User: A phenylalanine on one of the target's helices lies against several side chains of my starting binder, a 75-residue minibinder. The target is a bacterial DUF4375 domain-containing protein.

Target: MKSSSYEQRKTALIEEITAAFDGVSRQEGVTLHEATVIDNYGSLEERALARTQDTEDKWQNVPDRDIRFTNAVLSFLDPKGFHYYIPAYVVWYLRNIDNEDPEFWSNTFSSVIFHLSAGVHDDVGEYYLSKFKLFTLEQAKAIAHFLVFEAEREDAAQIAYKQQWRKSMSKEGFSPEELDDAWPEGEKFRIERGLPENDARRALERYWGQFL

Starting binder: MRLRELFELSNKVKRNPGLDKEKLEELEEELEEIVEEIEEHLEKDDLSEGAKLVARELIRRSRNVFKELFRRFKR

A model of the two together, with the target as the first chain:
Amino acid sequence: MKSSSYEQRKTALIEEITAAFDGVSRQEGVTLHEATVIDNYGSLEERALARTQDTEDKWQNVPDRDIRFTNAVLSFLDPKGFHYYIPAYVVWYLRNIDNEDPEFWSNTFSSVIFHLSAGVHDDVGEYYLSKFKLFTLEQAKAIAHFLVFEAEREDAAQIAYKQQWRKSMSKEGFSPEELDDAWPEGEKFRIERGLPENDARRALERYWGQFL
Amino acid sequence: MRLRELFELSNKVKRNPGLDKEKLEELEEELEEIVEEIEEHLEKDDLSEGAKLVARELIRRSRNVFKELFRRFKR
């Protein structure tokens, strides 16, 4: 159950993101439908046709349906395309992450977080830093504030996940003592492999926190 | 490539802490089928450097999540 202050934080974040990214233009950047063709190994001709489907003049008008069903698009955008679309995806995230309809679920939720937090690993860090360089200070502050909100959500979700995991493993015959031993080893493994349980918090520690 | 499906599989595992070992094994088989197809396309080198980096990172993360979960069954 979500409090009214929680809902007010989401509204304030939407307003902050919208103001910070107002006027950002796609220009020659890769478009949403063009990116899906790239993902599907389409020809240059197929890309050009797909591009004509992206007719909106402002990122605020990107259709929600397109965002909901295009979880891989952020992977195939160039820096200018990413700068234009990321506010659309973050605003969509904030409006929809708490949707109670079990049939609504979208893989785009994890894609948004992945593409803002992937810079925490050396192998992909330089790539994502090059995408982030177009952001103004105001835009970077807005993203950092979003990630603070998300880090708190991820902390709460991890508590619930651990409780459900313990129940399930108990049904598989593991004792409480075995579970108390196993959980810290799993956490150690995740840390050693760069799989922190809170991607947003790690992203703040490695990059976005400097704008707070 | 099948990045959409890789995100879907990863999310299924993350959202369902109640998956038993048999179901995890089934999902891991599905993961490796997706990864094999992605790796074939990575070898063809028609993708942007960014797309290749994202694909490799997602594959790495997904495999390590399964390794972590299976370690918890080893007792």

What surrounds that residue?

Reply: It is the target's F114, met by binder F7 from helix 1 and V54, E57, L58 and R61 from helix 3. The binder's N-terminus lies by target D39 and Y41, and its C-terminal end reaches target W165, F174 and W183. All structures and outcomes here come from computation, with nothing measured in an assay.

User: The starting binder is the working design. What do the changes E57->K/R61->M do to it?

Reply: Predicted affinity decreases. In helix 3, binder E57 hydrogen bonds to target H121, and R61 forms a salt bridge with target D199. Reversing one charge and removing the other may disrupt both links, but the variant has no reliable pose to confirm that.

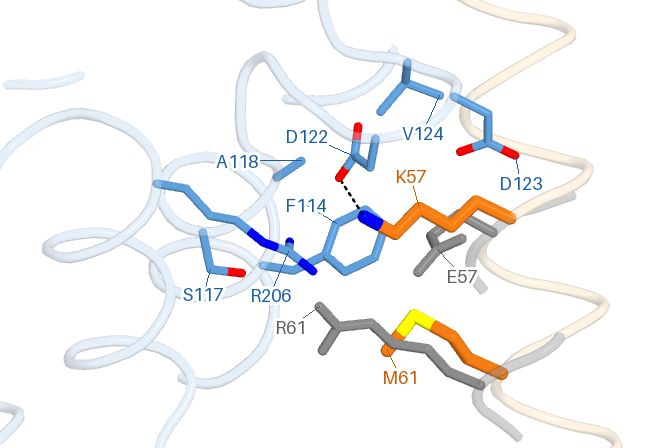
E57->K/R61->M near target F114, D123 and V124, with old side chains gray, new ones orange and target residues blue. Here and below, any dashes link polar atoms that lie close in one sampled model; the text counts only contacts that most of the models share.

User: What about L3->H/D20->Y/L53->W?

Reply: Predicted affinity falls sharply. Binder L3 in helix 1 rests on target F76, and L53 in helix 3 on target V124. A more polar histidine or a bulky tryptophan may fit poorly there, outweighing any relief from removing the loop's D20 near the like-charged target E172. The variant's placement is uncertain.

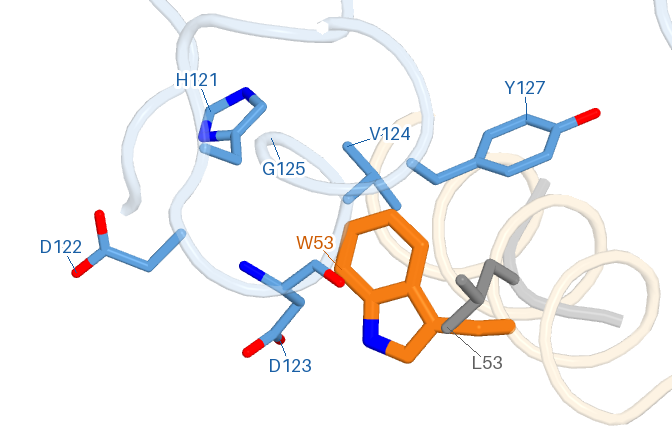
L53->W, overlaid on the earlier pose, near target H121, V124 and Y127.

User: How does E8->D/E68->K fare?

Reply: Predicted affinity decreases. Binder E8 in helix 1 touches target N107, while E68 in helix 3 makes a salt bridge with target R190. Lysine would put a positive charge beside that arginine, a plausible cost, although the new contacts cannot be trusted.

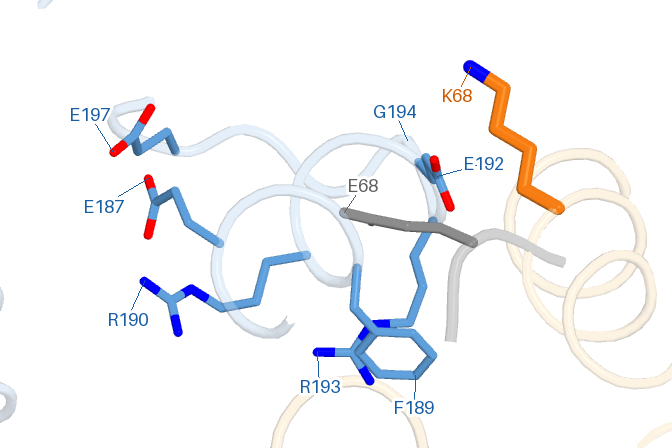
E68->K near target E187, F189 and R190.

User: And E57->P/F73->A/R75->K?

Reply: There is a large fall in predicted affinity. Proline at binder position 57 could distort helix 3 as well as remove the bond to target H121. In the tail, alanine gives up the ring that meets target M169 and F174, and R75 also lies against F174. No dependable pose emerges to separate these effects.

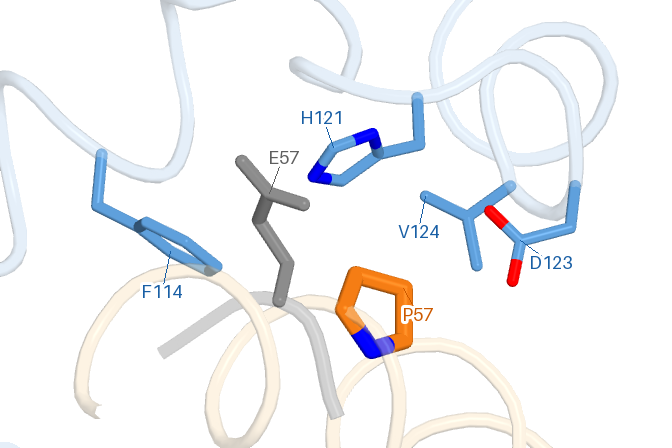
E57->P near target F114, H121 and V124.

User: What happens with N11->L/R61->Q?

Reply: Predicted affinity drops steeply. Binder N11 in helix 1 hydrogen bonds to target N107 and S110, which a leucine side chain cannot do. Glutamine cannot keep R61's salt bridge either. Either loss could matter, and the model does not settle on a binding arrangement.

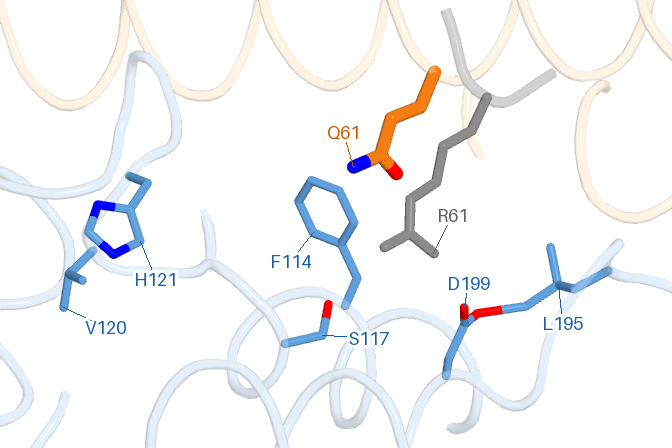
R61->Q near target F114, S117 and D199.

User: What does R71->L/R72->E give?

Reply: A decrease in predicted affinity. Near the end of helix 3, binder R71 lies against target F189, and R72 against target W165 and W183. Arginine's long, positive side chain suits aromatic faces, and glutamate may suit them less. With the pose unresolved, that remains an inference.

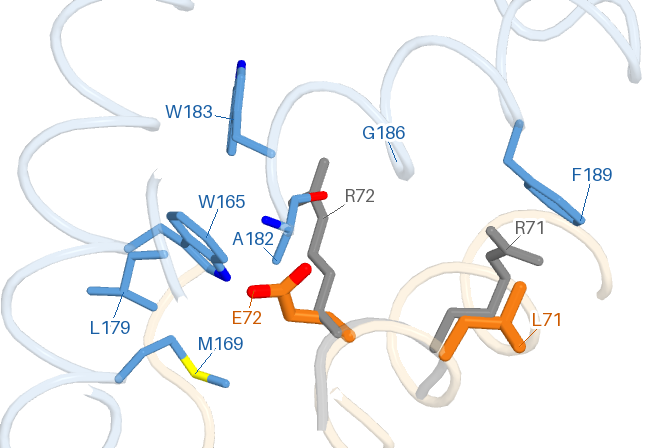
R71->L/R72->E, overlaid on the earlier pose, near target W165, W183 and F189.

User: How about R4->P/F7->R?

Reply: Predicted affinity decreases greatly. Binder R4 makes a backbone hydrogen bond to target N71, and F7 sits against target S111 and F114. Proline could disturb the start of helix 1, while arginine brings charge to an aromatic contact. The prediction is too uncertain to show where either ends up.

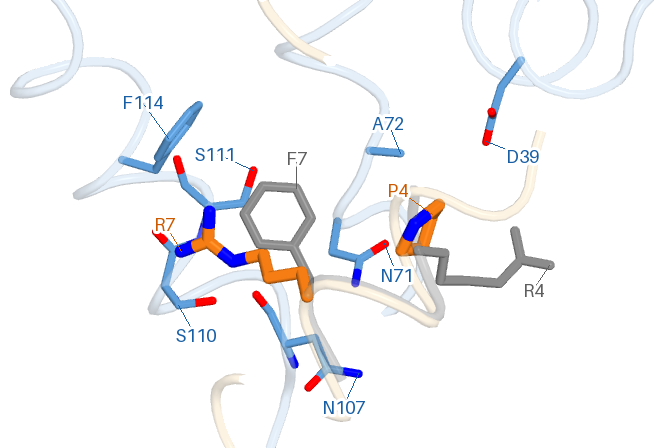
R4->P/F7->R, overlaid on the earlier pose, near target N71, S111 and F114.

User: And E8->D/E68->R?

Reply: Predicted affinity falls, and the binder finds no convincing placement. Like lysine, arginine at binder position 68 would replace the salt bridge to target R190 with repulsion. Both designs also contain E8->D, however, so neither isolates the charge reversal.

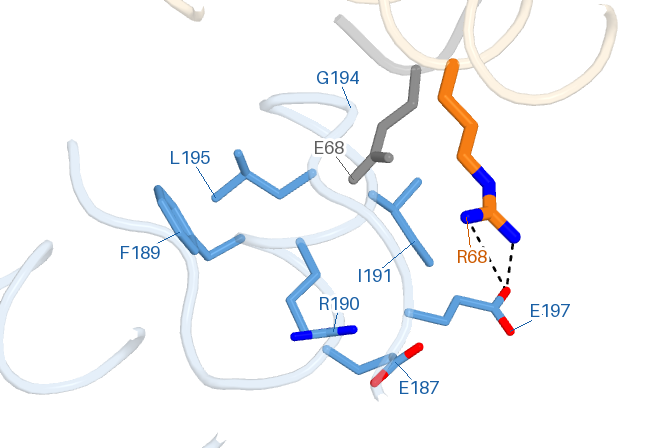
E68->R near target E187, F189 and R190.

User: What comes of M1->L/E57->N?

Reply: Predicted affinity falls by a wide margin. Binder M1 hydrogen bonds through its backbone to target D39 and Y41, and also touches Y41 and F76. Leucine could keep the backbone bonds but has a different shape, and asparagine at 57 may be too short to reach target H121. There is no trustworthy pose to check. The starting binder remains the working design.

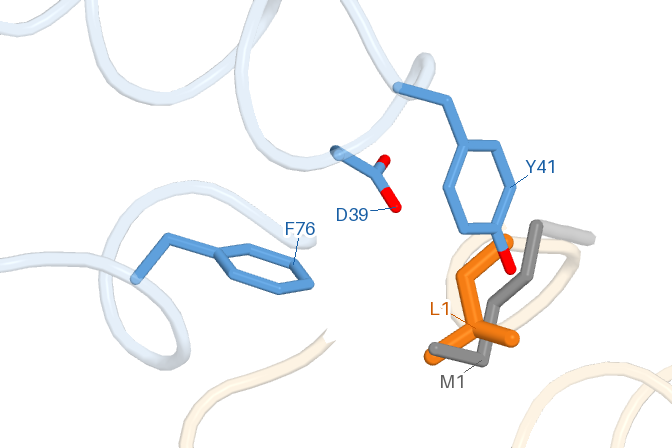
M1->L near target D39, Y41 and F76.

User: What about E8->D/V54->D?

Reply: Predicted affinity rises sharply. Binder V54 in helix 3 makes only nonpolar contact with target F114, Y127 and Y128. Aspartate there hydrogen bonds to target S75, H115, Y127 and Y128, so this aromatic pocket offers polar partners that valine cannot use. Binder D8 gains a hydrogen bond to target N107, while N11 loses one to target S110. The network at 54 is the likelier cause, though the changes come together. Both enter the working design.

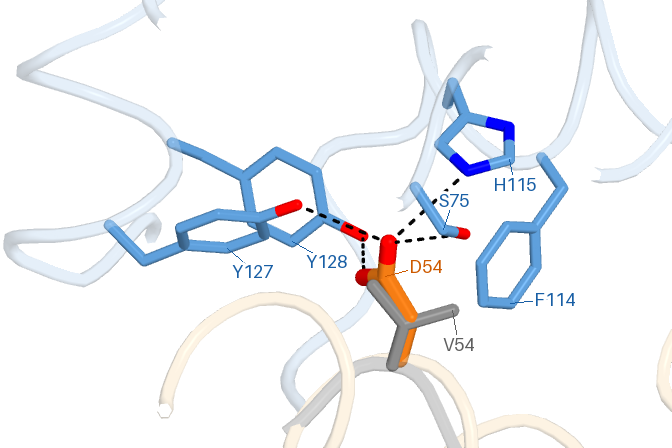
V54->D among target S75, F114, H115, Y127 and Y128.

User: On that working design, what does N64->Y/L69->R/K74->P do?

Reply: Predicted affinity increases. In helix 3, binder L69 only grazes target Y161, whereas arginine hydrogen bonds to it. In the tail, K74 hardly reaches target F174, while proline nestles against F174, E178 and A182. These gains may offset position 64, where asparagine touches target R193 and L195 but tyrosine just brushes R190. Elsewhere, binder N11 regains its bond to target S110, while D8 and H41 lose theirs to target N107 and Y41. All three changes carry forward.

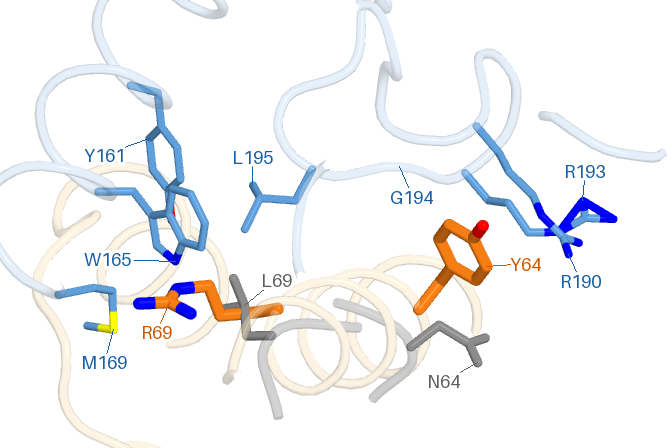
N64->Y/L69->R near target Y161, R190, R193 and L195.

User: How does G50->F/L58->I/Y64->Q compare?

Reply: Predicted affinity decreases. Binder G50 in helix 3 scarcely meets the target, while phenylalanine reaches target P79, Y127, Y128 and K131. Isoleucine at 58 keeps the contact with target F114, and glutamine at 64 touches target I191. The added contacts do not explain the fall. Binder D54 loses touch with F114, so the new ring may unsettle the neighbouring pocket. The working design stays.

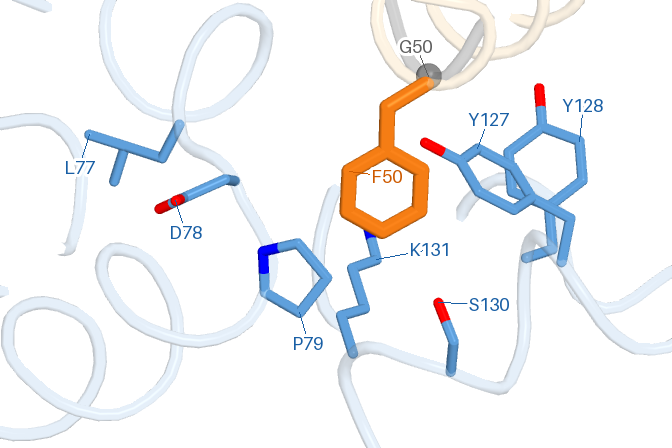
G50->F near target P79, Y127, Y128 and K131.

User: And D8->Q/R72->N?

Reply: Predicted affinity holds about level. Either side chain at binder position 8 only skims target N107. Asparagine at 72 keeps arginine's contact with target W165 and W183, but lacks its hydrogen bonds to W165 and A182 and its salt bridge to E187. Those polar links appear dispensable here. Neither change is kept.

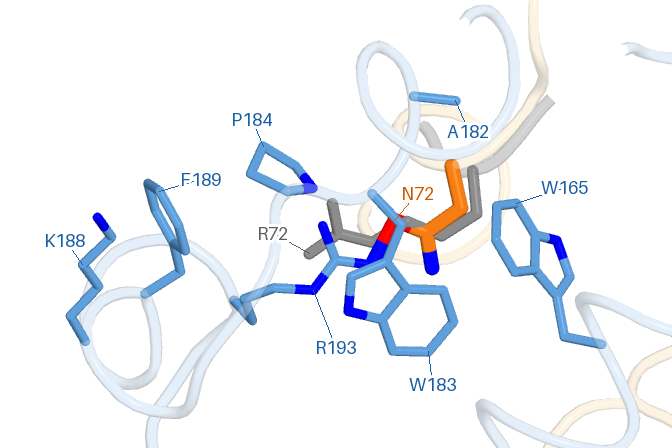
R72->N near target W165, A182 and W183.

User: What does R4->S/R61->V bring?

Reply: A rise in predicted affinity. Binder R4 now makes only glancing contacts, and serine hydrogen bonds to target N71. R61 touches target F114 and bonds to S117, whereas valine makes little contact. Meanwhile, binder E57 gains a hydrogen bond to target H121 as R60 loses one, so a smaller neighbour may let E57 settle. Methionine and glutamine at 61 accompany falls, but with other partner changes on the starting binder, so R61 need not be essential. Both changes join the working design.

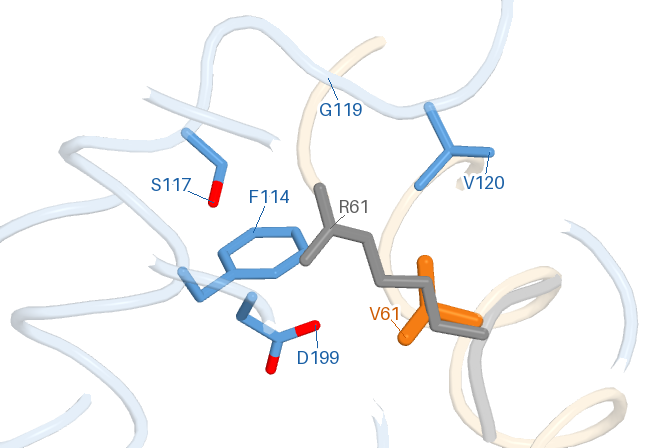
R61->V near target F114, S117 and V120.

User: What about R15->H/D54->S?

Reply: Predicted affinity falls. Binder R15 in helix 1 lies against target W105, and histidine keeps no stable contact. D54 hydrogen bonds to target S75, H115 and Y128, while the shorter, neutral serine only brushes them. This fits a preference for a carboxylate in that pocket, although losing the tryptophan contact may contribute. R15 and D54 stay.

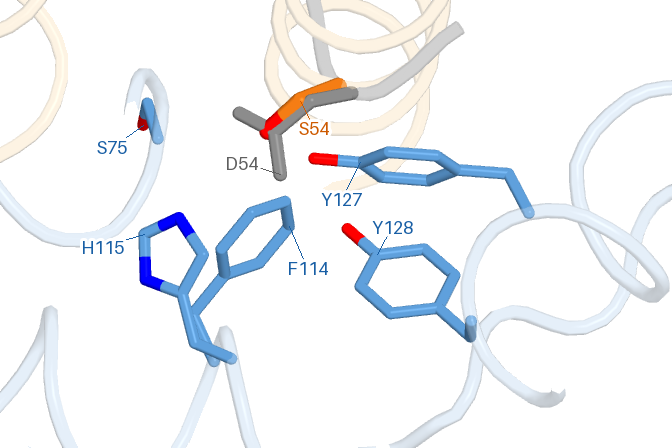
D54->S among target S75, H115, Y127 and Y128.

User: How does M1->G/L53->M/E57->L do?

Reply: Predicted affinity decreases steeply. Glycine loses binder M1's hydrogen bonds to target D39 and its contact with Y41. Methionine at 53 keeps leucine's contacts with target V124 and Y127. Leucine at 57 still fits against target F114 and V124, but loses the hydrogen bonds to H121 and the V120 backbone. Nonpolar contact may be insufficient there, though the N-terminal loss could matter as much. The working design is unchanged.

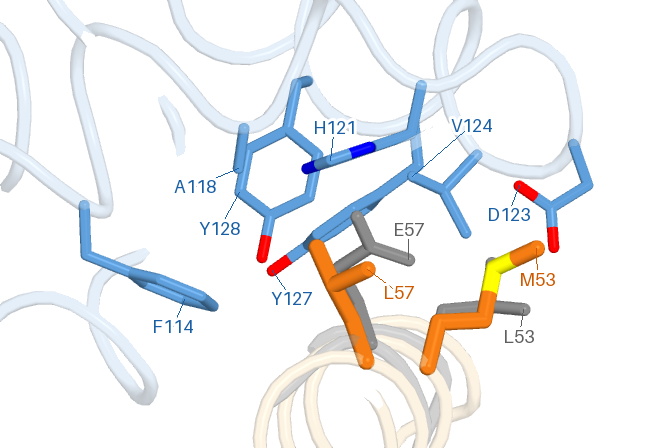
L53->M/E57->L near target F114, H121, V124 and Y127.

User: And R60->Y/Y64->F?

Reply: Predicted affinity stays about the same. In helix 3, tyrosine trades binder R60's salt bridge with target D123 for contact with V120, while still touching H121. At 64, tyrosine now lies against target E192 and R193, and phenylalanine against F189, R193 and L195. These positions seem tolerant, or the effects cancel. Neither change is kept.

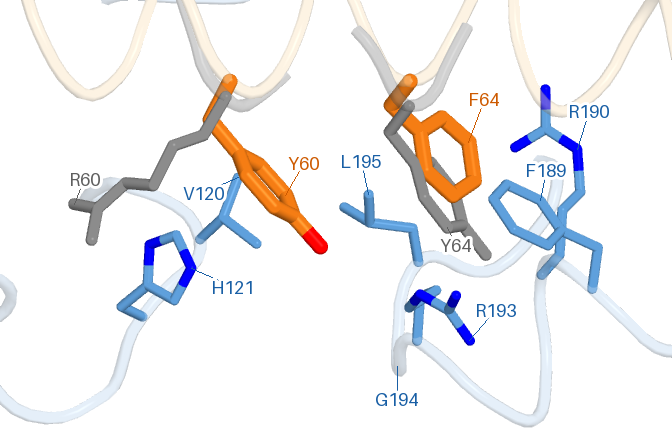
R60->Y/Y64->F near target V120, H121, F189, R193 and L195.

User: Which design is best overall?

Reply: The one carrying R4->S/E8->D/V54->D/R61->V/N64->Y/L69->R/K74->P. Its predicted affinity is far above that of the start, and its modelled interface is confident.

Final binder: MRLSELFDLSNKVKRNPGLDKEKLEELEEELEEIVEEIEEHLEKDDLSEGAKLDARELIRVSRYVFKERFRRFPR

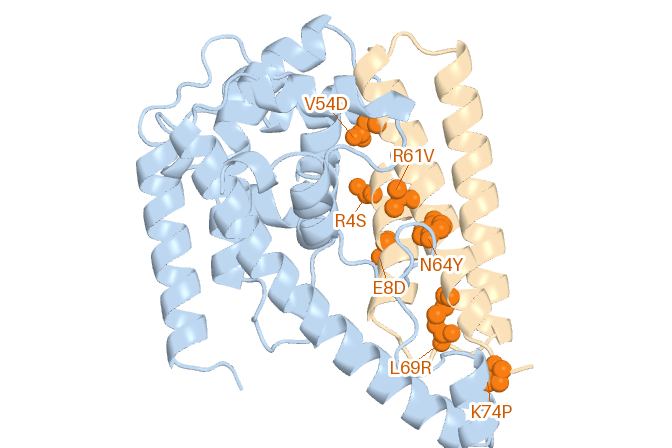
The final complex, with the target pale blue, the binder pale orange and side chains that differ from the start as orange spheres.

User: What does this target want from a binder?

Reply: The predictions favor nonpolar contact around target F114, supplied by binder F7 and L58, with well-placed polar groups beside it. The best supported is aspartate at binder position 54, bonding to target S75, H115 and Y128. Glutamate at 57 serves target H121, and asparagine at 11 serves target N107 and S110.

At one end, they favor binder M1 against target D39 and Y41, L3 against F76, and serine at 4 bonding to N71. At the other, they favor binder R69 bonding to target Y161, a side chain at 72 that reaches W165 and W183, F73 against M169, and proline at 74 by F174. Binder R15 covers target W105. Position 61 can be small, and 8, 60 and 64 appear more forgiving.

Every design here changes several residues, so these preferences are inferences. With that caution, the predictions argue against replacing binder E57, stripping the polar bonds at 11 or 54, putting proline at 4 or 57, adding bulky rings at 50 or 53, and placing positive charge at 7 or 68.